Two exposed tryptophans sit close together on this target, and the first of them, flanked by a glycine, a tyrosine and a serine, is the landmark of the site. The target is immunity protein 50 from Lachnospiraceae; the binder is a three-helix minibinder of 94 residues.

Target sequence: MLADINKKIIETDYCDKEVLGFVSDFFGDEITIFIDIDGEKCWKISFLMCSHVQYDTDAAWGWRKKVSLVRNMNKQQLGYYCQEISVMENTEAEGFYDVHFDLSIITGYLTCKDIVFEQVSSRQINKFWEMN
Starting binder sequence: GEPLSPEDQQLLNEVLGEASRIMPRLKREAEKGDSESAEAFKELDDFMKEHFADMDPKTYDVNSEAFKELKALLDKYAPLAEAGKEKGKAKLRQ

Predicted complex (target, then binder):
Amino acid sequence: MLADINKKIIETDYCDKEVLGFVSDFFGDEITIFIDIDGEKCWKISFLMCSHVQYDTDAAWGWRKKVSLVRNMNKQQLGYYCQEISVMENTEAEGFYDVHFDLSIITGYLTCKDIVFEQVSSRQINKFWEMN
Amino acid sequence: GEPLSPEDQQLLNEVLGEASRIMPRLKREAEKGDSESAEAFKELDDFMKEHFADMDPKTYDVNSEAFKELKALLDKYAPLAEAGKEKGKAKLRQ
């Protein structure tokens, strides 16, 4: 299981790839990170059955202190790039994984039961920055 | 302020995008103990806080000395960030 997950992580080639989405669904039971591949396809990485989720974001990043909502930014203003996704077995809860993620401005940790990797069309992502 | 021309808006967006790619990588490498990256990040972060904390990206003067200096700092540290990216890729492939 961990070996298969690590093989998929390597396959993503995530270093410095743009993050297209960071989503919490079902009251935080599922966290999804979308990482660009080539503008047409992206990786959808789903963390399922989460028993712990925490992350920070940086409102003080650069020129953001007086900036309008992120939903109003253009692409170059966003600044979310995947710097790390690392996974290890949880030592206290058998069959769970501890995940550290660094998406540049967003960094955090989660514990989950399963991790699913899919390649999907980037059109599946609501790219709010393309809407002006 | 007067809205930026399309050319100036693109230039501003490109430089800010460069900062958004370089600075997080330098910060990440600094957290791993790379002192050169820590110094680079501190210089860039201090510079951004001093000169760009209150800037309006819709009307900013791209001919300002601060903007020219930002671009120079990013160019100076881009190779260091690229080296950090390559180390991350090498570790990932292990």
């Amino acid at each position: 299981m961990l070996a298969d997950i690590n093989k998929k992580i390597i396959e993503t080639d995530y270093c410095d790839k743009e993050v297209l989405g960071f989503v919490s669904d079902f009251f935080g039971d599922e966290i999804t990170i979308f990482i660009d591949i080539d503008g047409e396809k992206c990786w959808k990485i789903s963390f399922l059955m989460c028993s712990h989720v925490q992350y920070d974001t940086d409102a003080a990043w650069g020129w953001r202190k007086k900036v309008s909502l992120v939903r109003n930014m253009n692409k170059q203003q966003l600044g979310y790039y995947c710097q790390e996704i690392s996974v290890m077995e949880n030592t206290e809860a058998e069959g769970f994984y501890d995940v550290h993620f660094d998406l540049s401005i967003i960094t955090g940790y989660l514990t989950c039961k399963d991790i699913v990797f899919e390649q999907v069309s980037s059109r599946q992502i609501n790219k709010f920055w393309e809407m002006n | 302020g007067e809205p930026l021309s399309p050319e100036d808006q693109q230039l501003l967006n490109e430089v800010l995008g460069e900062a958004s790619r370089i600075m997080p990588r330098l910060k990440r490498e600094a957290e791993k103990g790379d002192s050169e990256s820590a110094e680079a990040f501190k210089e860039l972060d201090d510079f951004m806080k001093e000169h760009f904390a209150d800037m309006d990206p819709k009307t900013y003067d791209v001919n300002s000395e601060a903007f020219k200096e930002l671009k120079a700092l990013l160019d100076k540290y881009a190779p260091l960030a690229e080296a950090g990216k390559e180390k991350g890729k090498a570790k990932l492939r292990q």

The landmark is target W61, with W63 beside it. In the starting model, binder helix 1 runs past them: M23 and P24 rest against W61, L16 against W63, and S20 against G79 and Y81. Helix 2 adds M48 on W63. Helix 3 covers another patch, where K85 meets D16, K89 meets C15, and L92 meets I9, I10 and Y14.

Both the structures and the verdicts here are computed, with each change judged by how the modelled complex and its interface look, not by experiment. Each round tests one replacement on the incumbent, the best design so far.

## Round 1: S20→A

Q: S20 sits mid-helix 1, facing the target. What if its hydroxyl is removed?

A: The replacement is predicted to be tolerated, with no real change, and the incumbent stays. S20 lies against G79 and Y81; A20 keeps both and also reaches W61. Elsewhere, binder P57 settles on Q77. The hydroxyl makes no modelled hydrogen bond, which probably explains why losing it costs little.

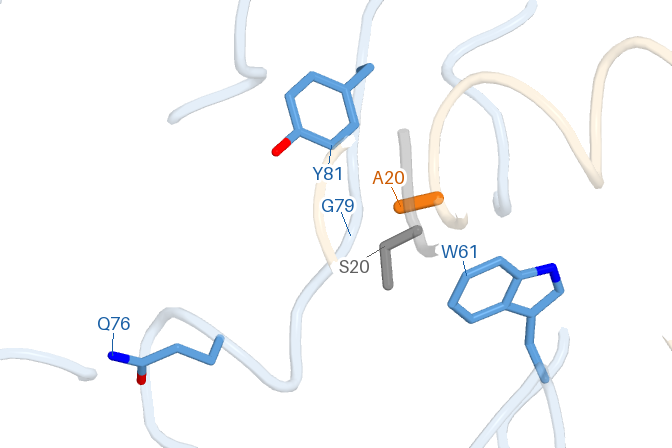
Close-up of S20→A, with the old side chain gray, the new one orange and target residues W61, Q76, G79 and Y81 blue. Each close-up shows one of several predicted models, with close polar atoms joined by dashes; the discussion ignores those that don't recur across predictions.

## Round 2: M23→F

Q: M23 is one turn further along helix 1. Does an aromatic ring do better than a flexible methionine?

A: Predicted binding is unchanged, so M23 remains in the incumbent. Both side chains rest against W61. Either is large and nonpolar, which likely makes them interchangeable beside a tryptophan.

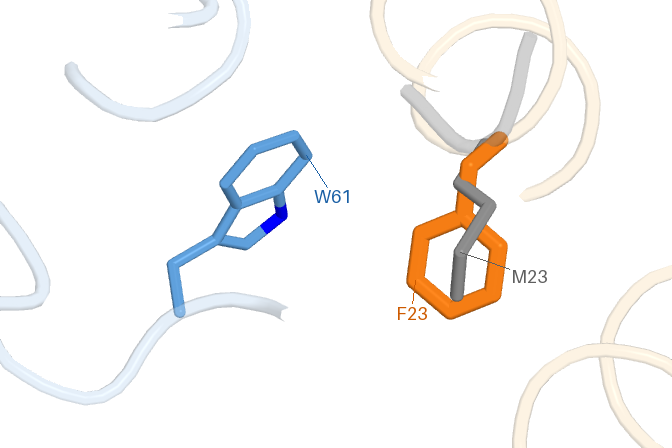
Close-up of M23→F beside target residue W61.

## Round 3: F52→M

Q: F52 lies near the end of helix 2. Can methionine stand in for it?

A: The modelled interface neither improves nor deteriorates noticeably, and the incumbent is kept. F52 only grazes W63, while M52 has no lasting contact with the target. Binder L92 also loses its hold on I9. With so little resting on F52 at this stage, a small effect is unsurprising.

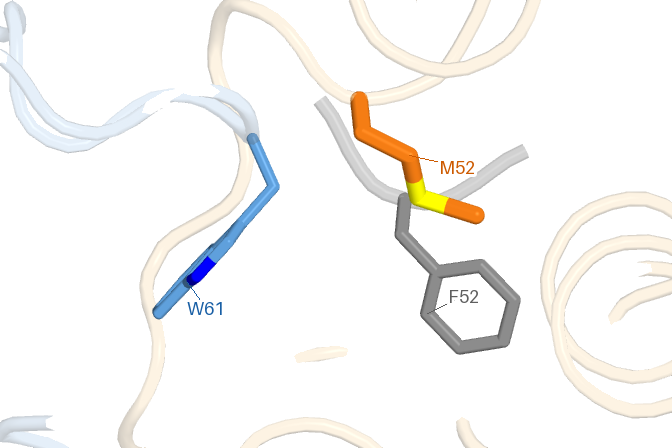
Close-up of F52→M, with target residue W61 drawn.

## Round 4: K85→D

Q: K85 is on helix 3. What follows from reversing its charge?

A: This is predicted to be damaging, and the incumbent stands. K85 lies against D16, an acidic target residue. With D85, the model no longer settles on a trustworthy arrangement of the complex, so no new contacts can be read. A likely reason is repulsion between two negative charges.

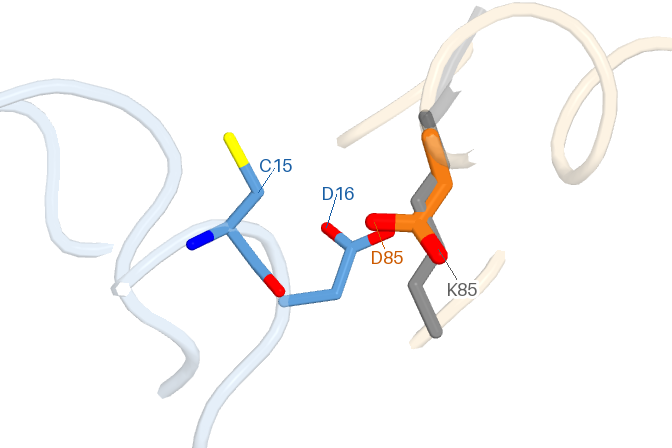
Close-up of K85→D, the variant laid onto the earlier design's pose, with target residues C15 and D16.

## Round 5: S20→E

Q: Back at position 20, what does a longer, negatively charged side chain do?

A: Predicted affinity decreases, and S20 stays. The small serine sits against G79 and Y81, but the model cannot place the E20 version with confidence. Alanine is tolerated here, so the loss of serine itself is not the problem; glutamate's charge is a plausible culprit.

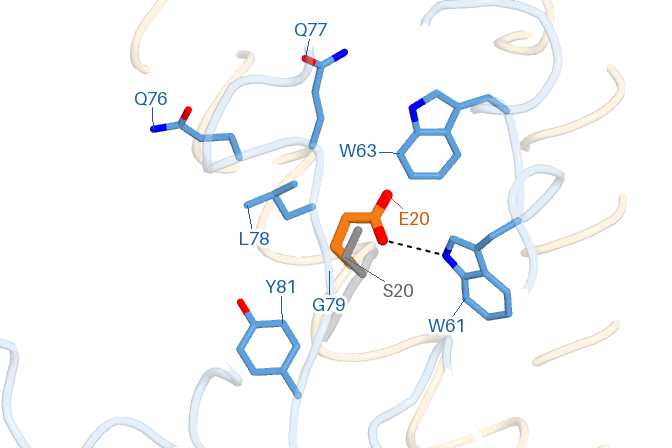
Close-up of S20→E, with target residues W61, W63, Q76, Q77, L78, G79 and Y81.

## Round 6: K89→N

Q: K89 is one turn beyond K85 on helix 3. Is its positive charge needed?

A: Apparently not: predicted binding is about the same, and the incumbent carries on with K89. The lysine lies along C15, whereas N89 forms a hydrogen bond to Y14. P57 again gains contact with Q77. One modest polar contact seems to replace another.

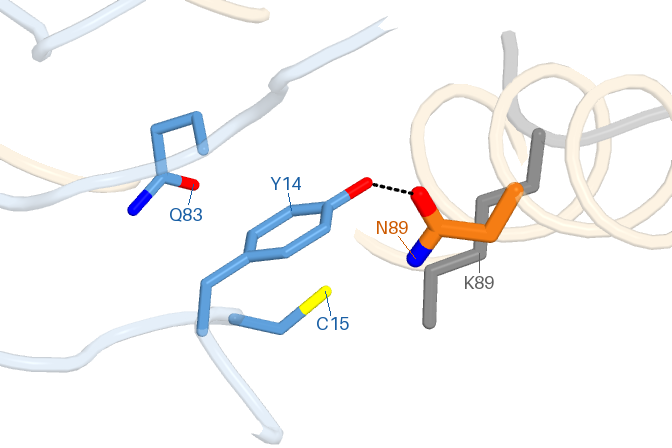
Close-up of K89→N, the old binder laid onto the new pose, with target residues Y14, C15 and Q83.

## Round 7: L92→V

Q: L92 is near the end of helix 3. How much does trimming it to valine matter?

A: Little, according to the prediction; the replacement is tolerated and the incumbent is unchanged. Yet the contacts shift a good deal. L92 covers I9, I10 and Y14, while V92 merely brushes target residues N6, I85 and S86. The contacts do not explain why this loss goes unpunished.

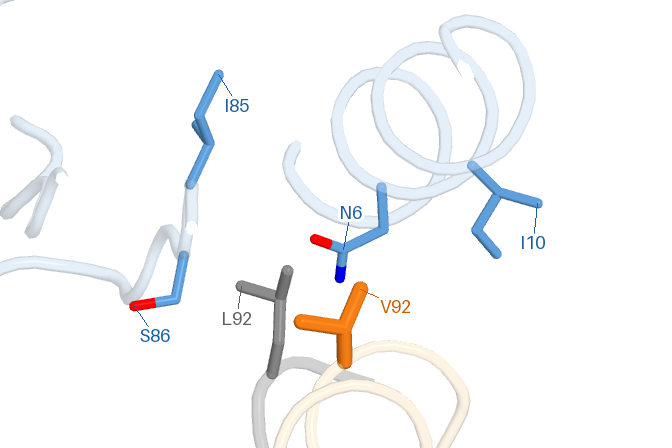
Close-up of L92→V, the old binder laid onto the new pose, with target residues N6, I10, I85 and S86.

## Round 8: D54→S

Q: D54 is in the loop between helices 2 and 3. Does removing its negative charge matter?

A: The modelled interface holds steady, and D54 is retained. The aspartate touches K66 only lightly, and S54 has no lasting target contact. The attraction between these opposite charges is probably too weak in this pose to count for much.

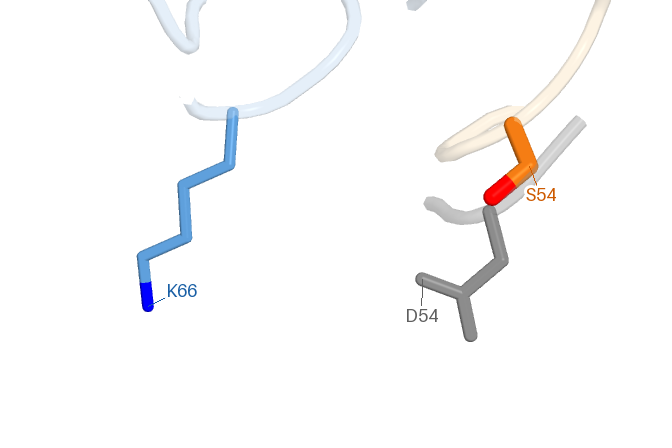
Close-up of D54→S near target residue K66.

## Round 9: R93→I

Q: R93 is next to L92. Would a greasy side chain serve better than a charged one?

A: No difference is predicted, so the incumbent remains. R93 has only a glancing contact with I10, and I93 has none that lasts. P57 picks up Q77 once more. The position appears to be at the margin of the interface.

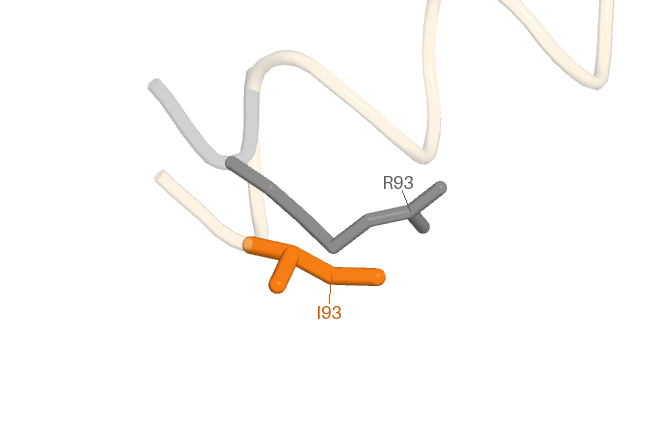
Close-up of R93→I, the old binder laid onto the new pose, with no target residue near enough to be drawn.

## Round 10: S20→H

Q: Position 20 again: what does a polar aromatic ring bring?

A: It is predicted to be tolerated, without a clear gain, and S20 stays. H20 keeps G79 and Y81 and adds both W61 and W63. The wider contact doesn't translate into better predicted binding, and the contacts alone don't say why.

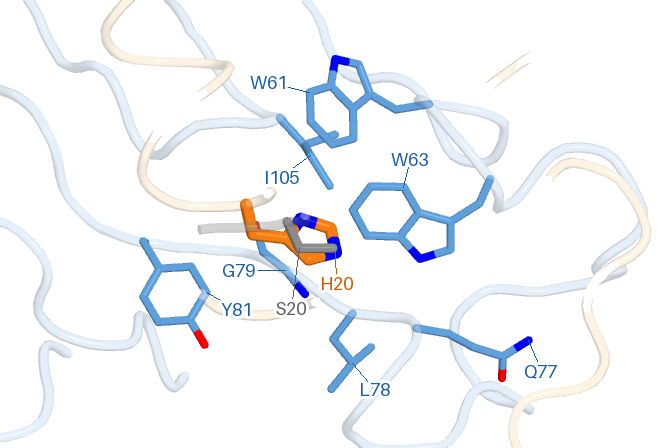
Close-up of S20→H, with target residues W61, W63, Q77, L78, G79, Y81 and I105.

## Round 11: P57→T

Q: P57 is in the same loop as D54. Can threonine replace the proline?

A: Predicted affinity barely moves, and P57 stays in the incumbent. The proline skims Q77, while T57 lies more firmly against Q76 and Q77. Threonine's polarity suits these glutamines, but the extra contact appears to add little.

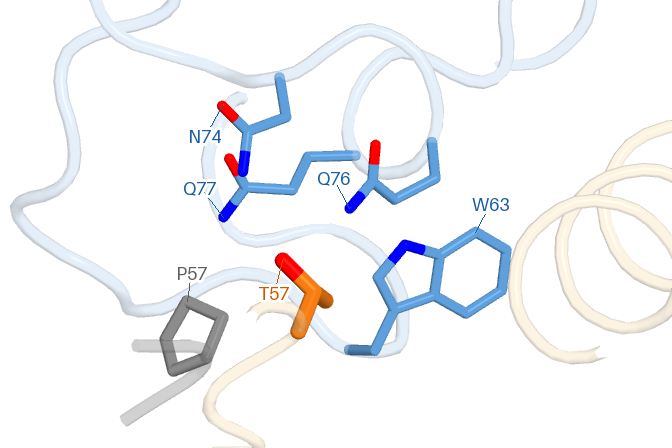
Close-up of P57→T, with target residues W63, N74, Q76 and Q77.

## Round 12: P24→H

Q: P24 sits in helix 1, next to M23. What changes when histidine takes its place?

A: The modelled interface improves by a large margin, and this design becomes the new incumbent. P24 touches W61 and S104. H24 keeps both, adds Y81 and I105, and its side chain hydrogen-bonds to the backbone of G79, while its own backbone bonds to Q83. Nearby, G17's backbone bonds to Y81, R25 reaches D16 and R28 reaches Q83; M55 lets go of W63. A side chain both aromatic and polar plausibly suits this mixed surface.

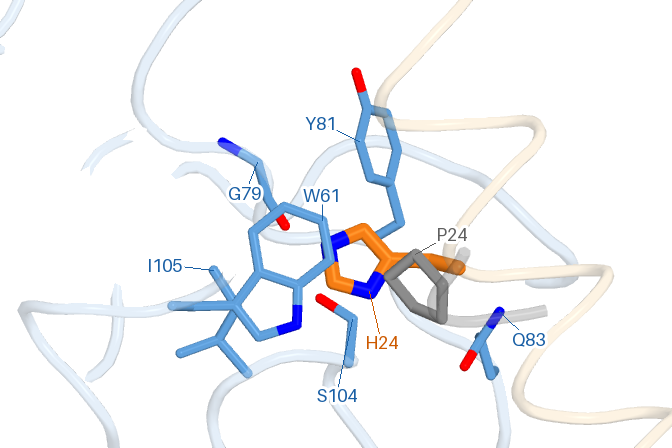
Close-up of P24→H, with target residues W61, G79, Y81, Q83, S104 and I105.

## Round 13: S20→F

Q: With H24 in place, what does a large nonpolar ring do at position 20?

A: It is predicted to be advantageous, a plain gain, so F20 joins H24 in the incumbent. S20 now only skims W61, G79 and Y81. F20 covers these three along with W63, Q77 and L78. H24 gains a hydrogen bond to S104 but gives up its contact with Y81, and P57's backbone bonds to Q76. The broad aromatic surface probably fits the two tryptophans well.

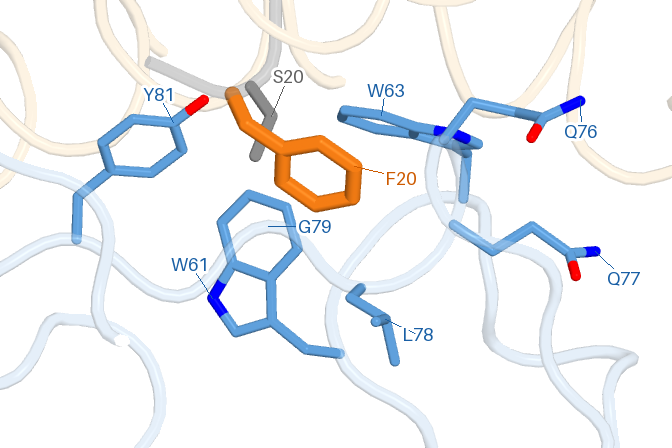
Close-up of S20→F, with target residues W61, W63, Q76, Q77, L78, G79 and Y81.

## Round 14: K58→F

Q: K58 follows P57 in the loop. Does another phenylalanine extend the interface?

A: Predicted binding is strongly reduced, and the incumbent keeps K58. The lysine grazes N74 and N132; F58 only grazes N72, N74 and Q77. L16 and A19 gain W63, but L16 leaves Q76, G17 loses its backbone bond to Y81, and R21 leaves D16. Binder E31 also comes near D102, another negative charge. A nonpolar ring among polar side chains is a likely mismatch.

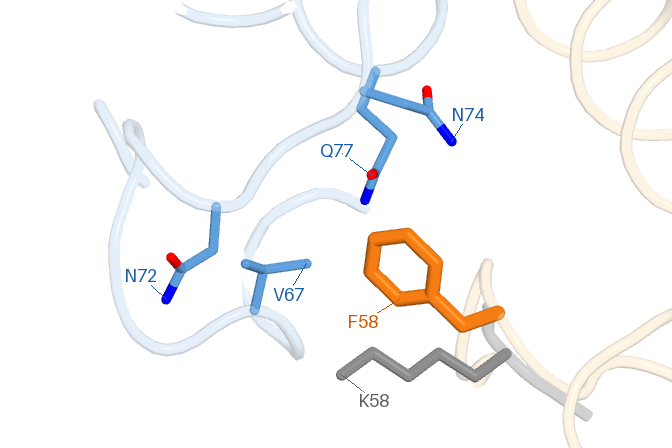
Close-up of K58→F, the old binder laid onto the new pose, with target residues V67, N72, N74 and Q77.

## Round 15: R25→Y

Q: R25 follows H24 in helix 1. Can tyrosine do the arginine's work?

A: The replacement is predicted to be severely damaging, and R25 stays. R25 forms a salt bridge with D16. Y25 offers a hydrogen bond to D16 and touches Q83, while N13 bonds to Q76 and K85 takes up a salt bridge with D16. Against that, G17 loses its backbone bond to Y81, and H24 loses its bonds to G79 and Q83. Tyrosine's lack of positive charge beside D16 is probably part of the cost.

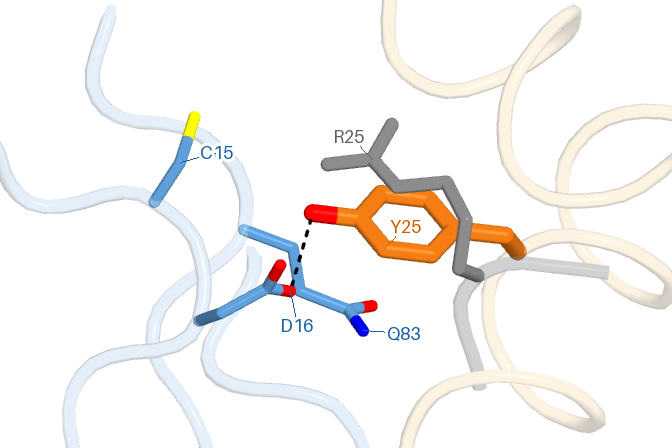
Close-up of R25→Y, with target residues C15, D16 and Q83.

## Round 16: F20→L

Q: Is it the ring of F20 that matters, or would any large nonpolar side chain do?

A: Leucine is not enough: predicted affinity decreases, and F20 remains. L20 holds W61, W63 and G79 but drops Q77, L78 and Y81. H24's bond to S104, A53's contact with W63 and P57's backbone bond to Q76 also go. Leucine's smaller, non-aromatic side chain probably covers this surface less well.

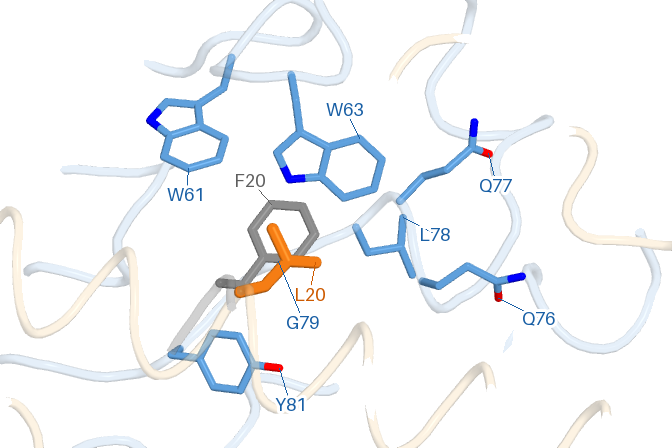
Close-up of F20→L, with target residues W61, W63, Q76, Q77, L78, G79 and Y81.

## The best design

The overall best is the incumbent from round 13, carrying P24→H and S20→F. It is predicted to bind far better than the starting design.

Final binder sequence: GEPLSPEDQQLLNEVLGEAFRIMHRLKREAEKGDSESAEAFKELDDFMKEHFADMDPKTYDVNSEAFKELKALLDKYAPLAEAGKEKGKAKLRQ

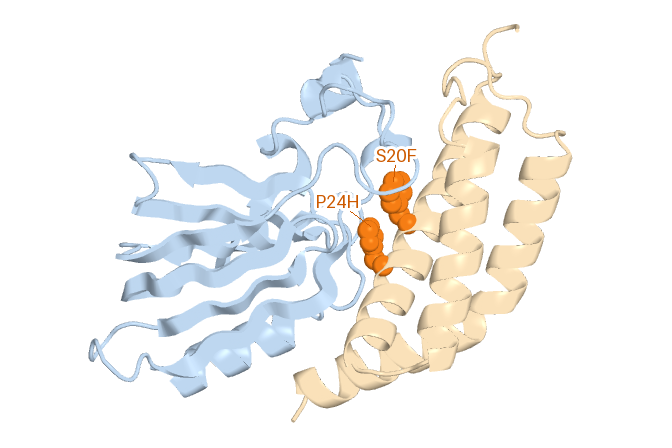
The whole final complex, with the target pale blue, the binder pale orange and the side chains that differ from the start shown as orange spheres.

## What this target wants from a binder

The predictions favor a helix laid across W61 and W63, with its neighbors tuned to the surrounding polar and charged groups.

Position 20 favors phenylalanine, at least alongside H24. Leucine falls short there; in the starting design, alanine and histidine merely match serine, and glutamate is harmful. Position 24 favors histidine over proline, since it can touch W61 while bonding to G79, Q83 and S104. At position 23, methionine and phenylalanine look equivalent in the starting design.

Near D16, the binder does well to stay positive: R25 and K85 both suffer when replaced, by tyrosine and aspartate respectively. Position 89 is more forgiving, accepting asparagine.

In the loop, position 58 is a poor place for phenylalanine, whereas P57 accepts threonine. Swaps at 52, 54, 92 and 93 made little difference in the starting design, though they have not been retested with H24 and F20, where F52 now rests on W63 and D54 forms a salt bridge with K66.

The main things to avoid are negative charge at positions 20 and 85, and a greasy ring placed among the polar residues around N74.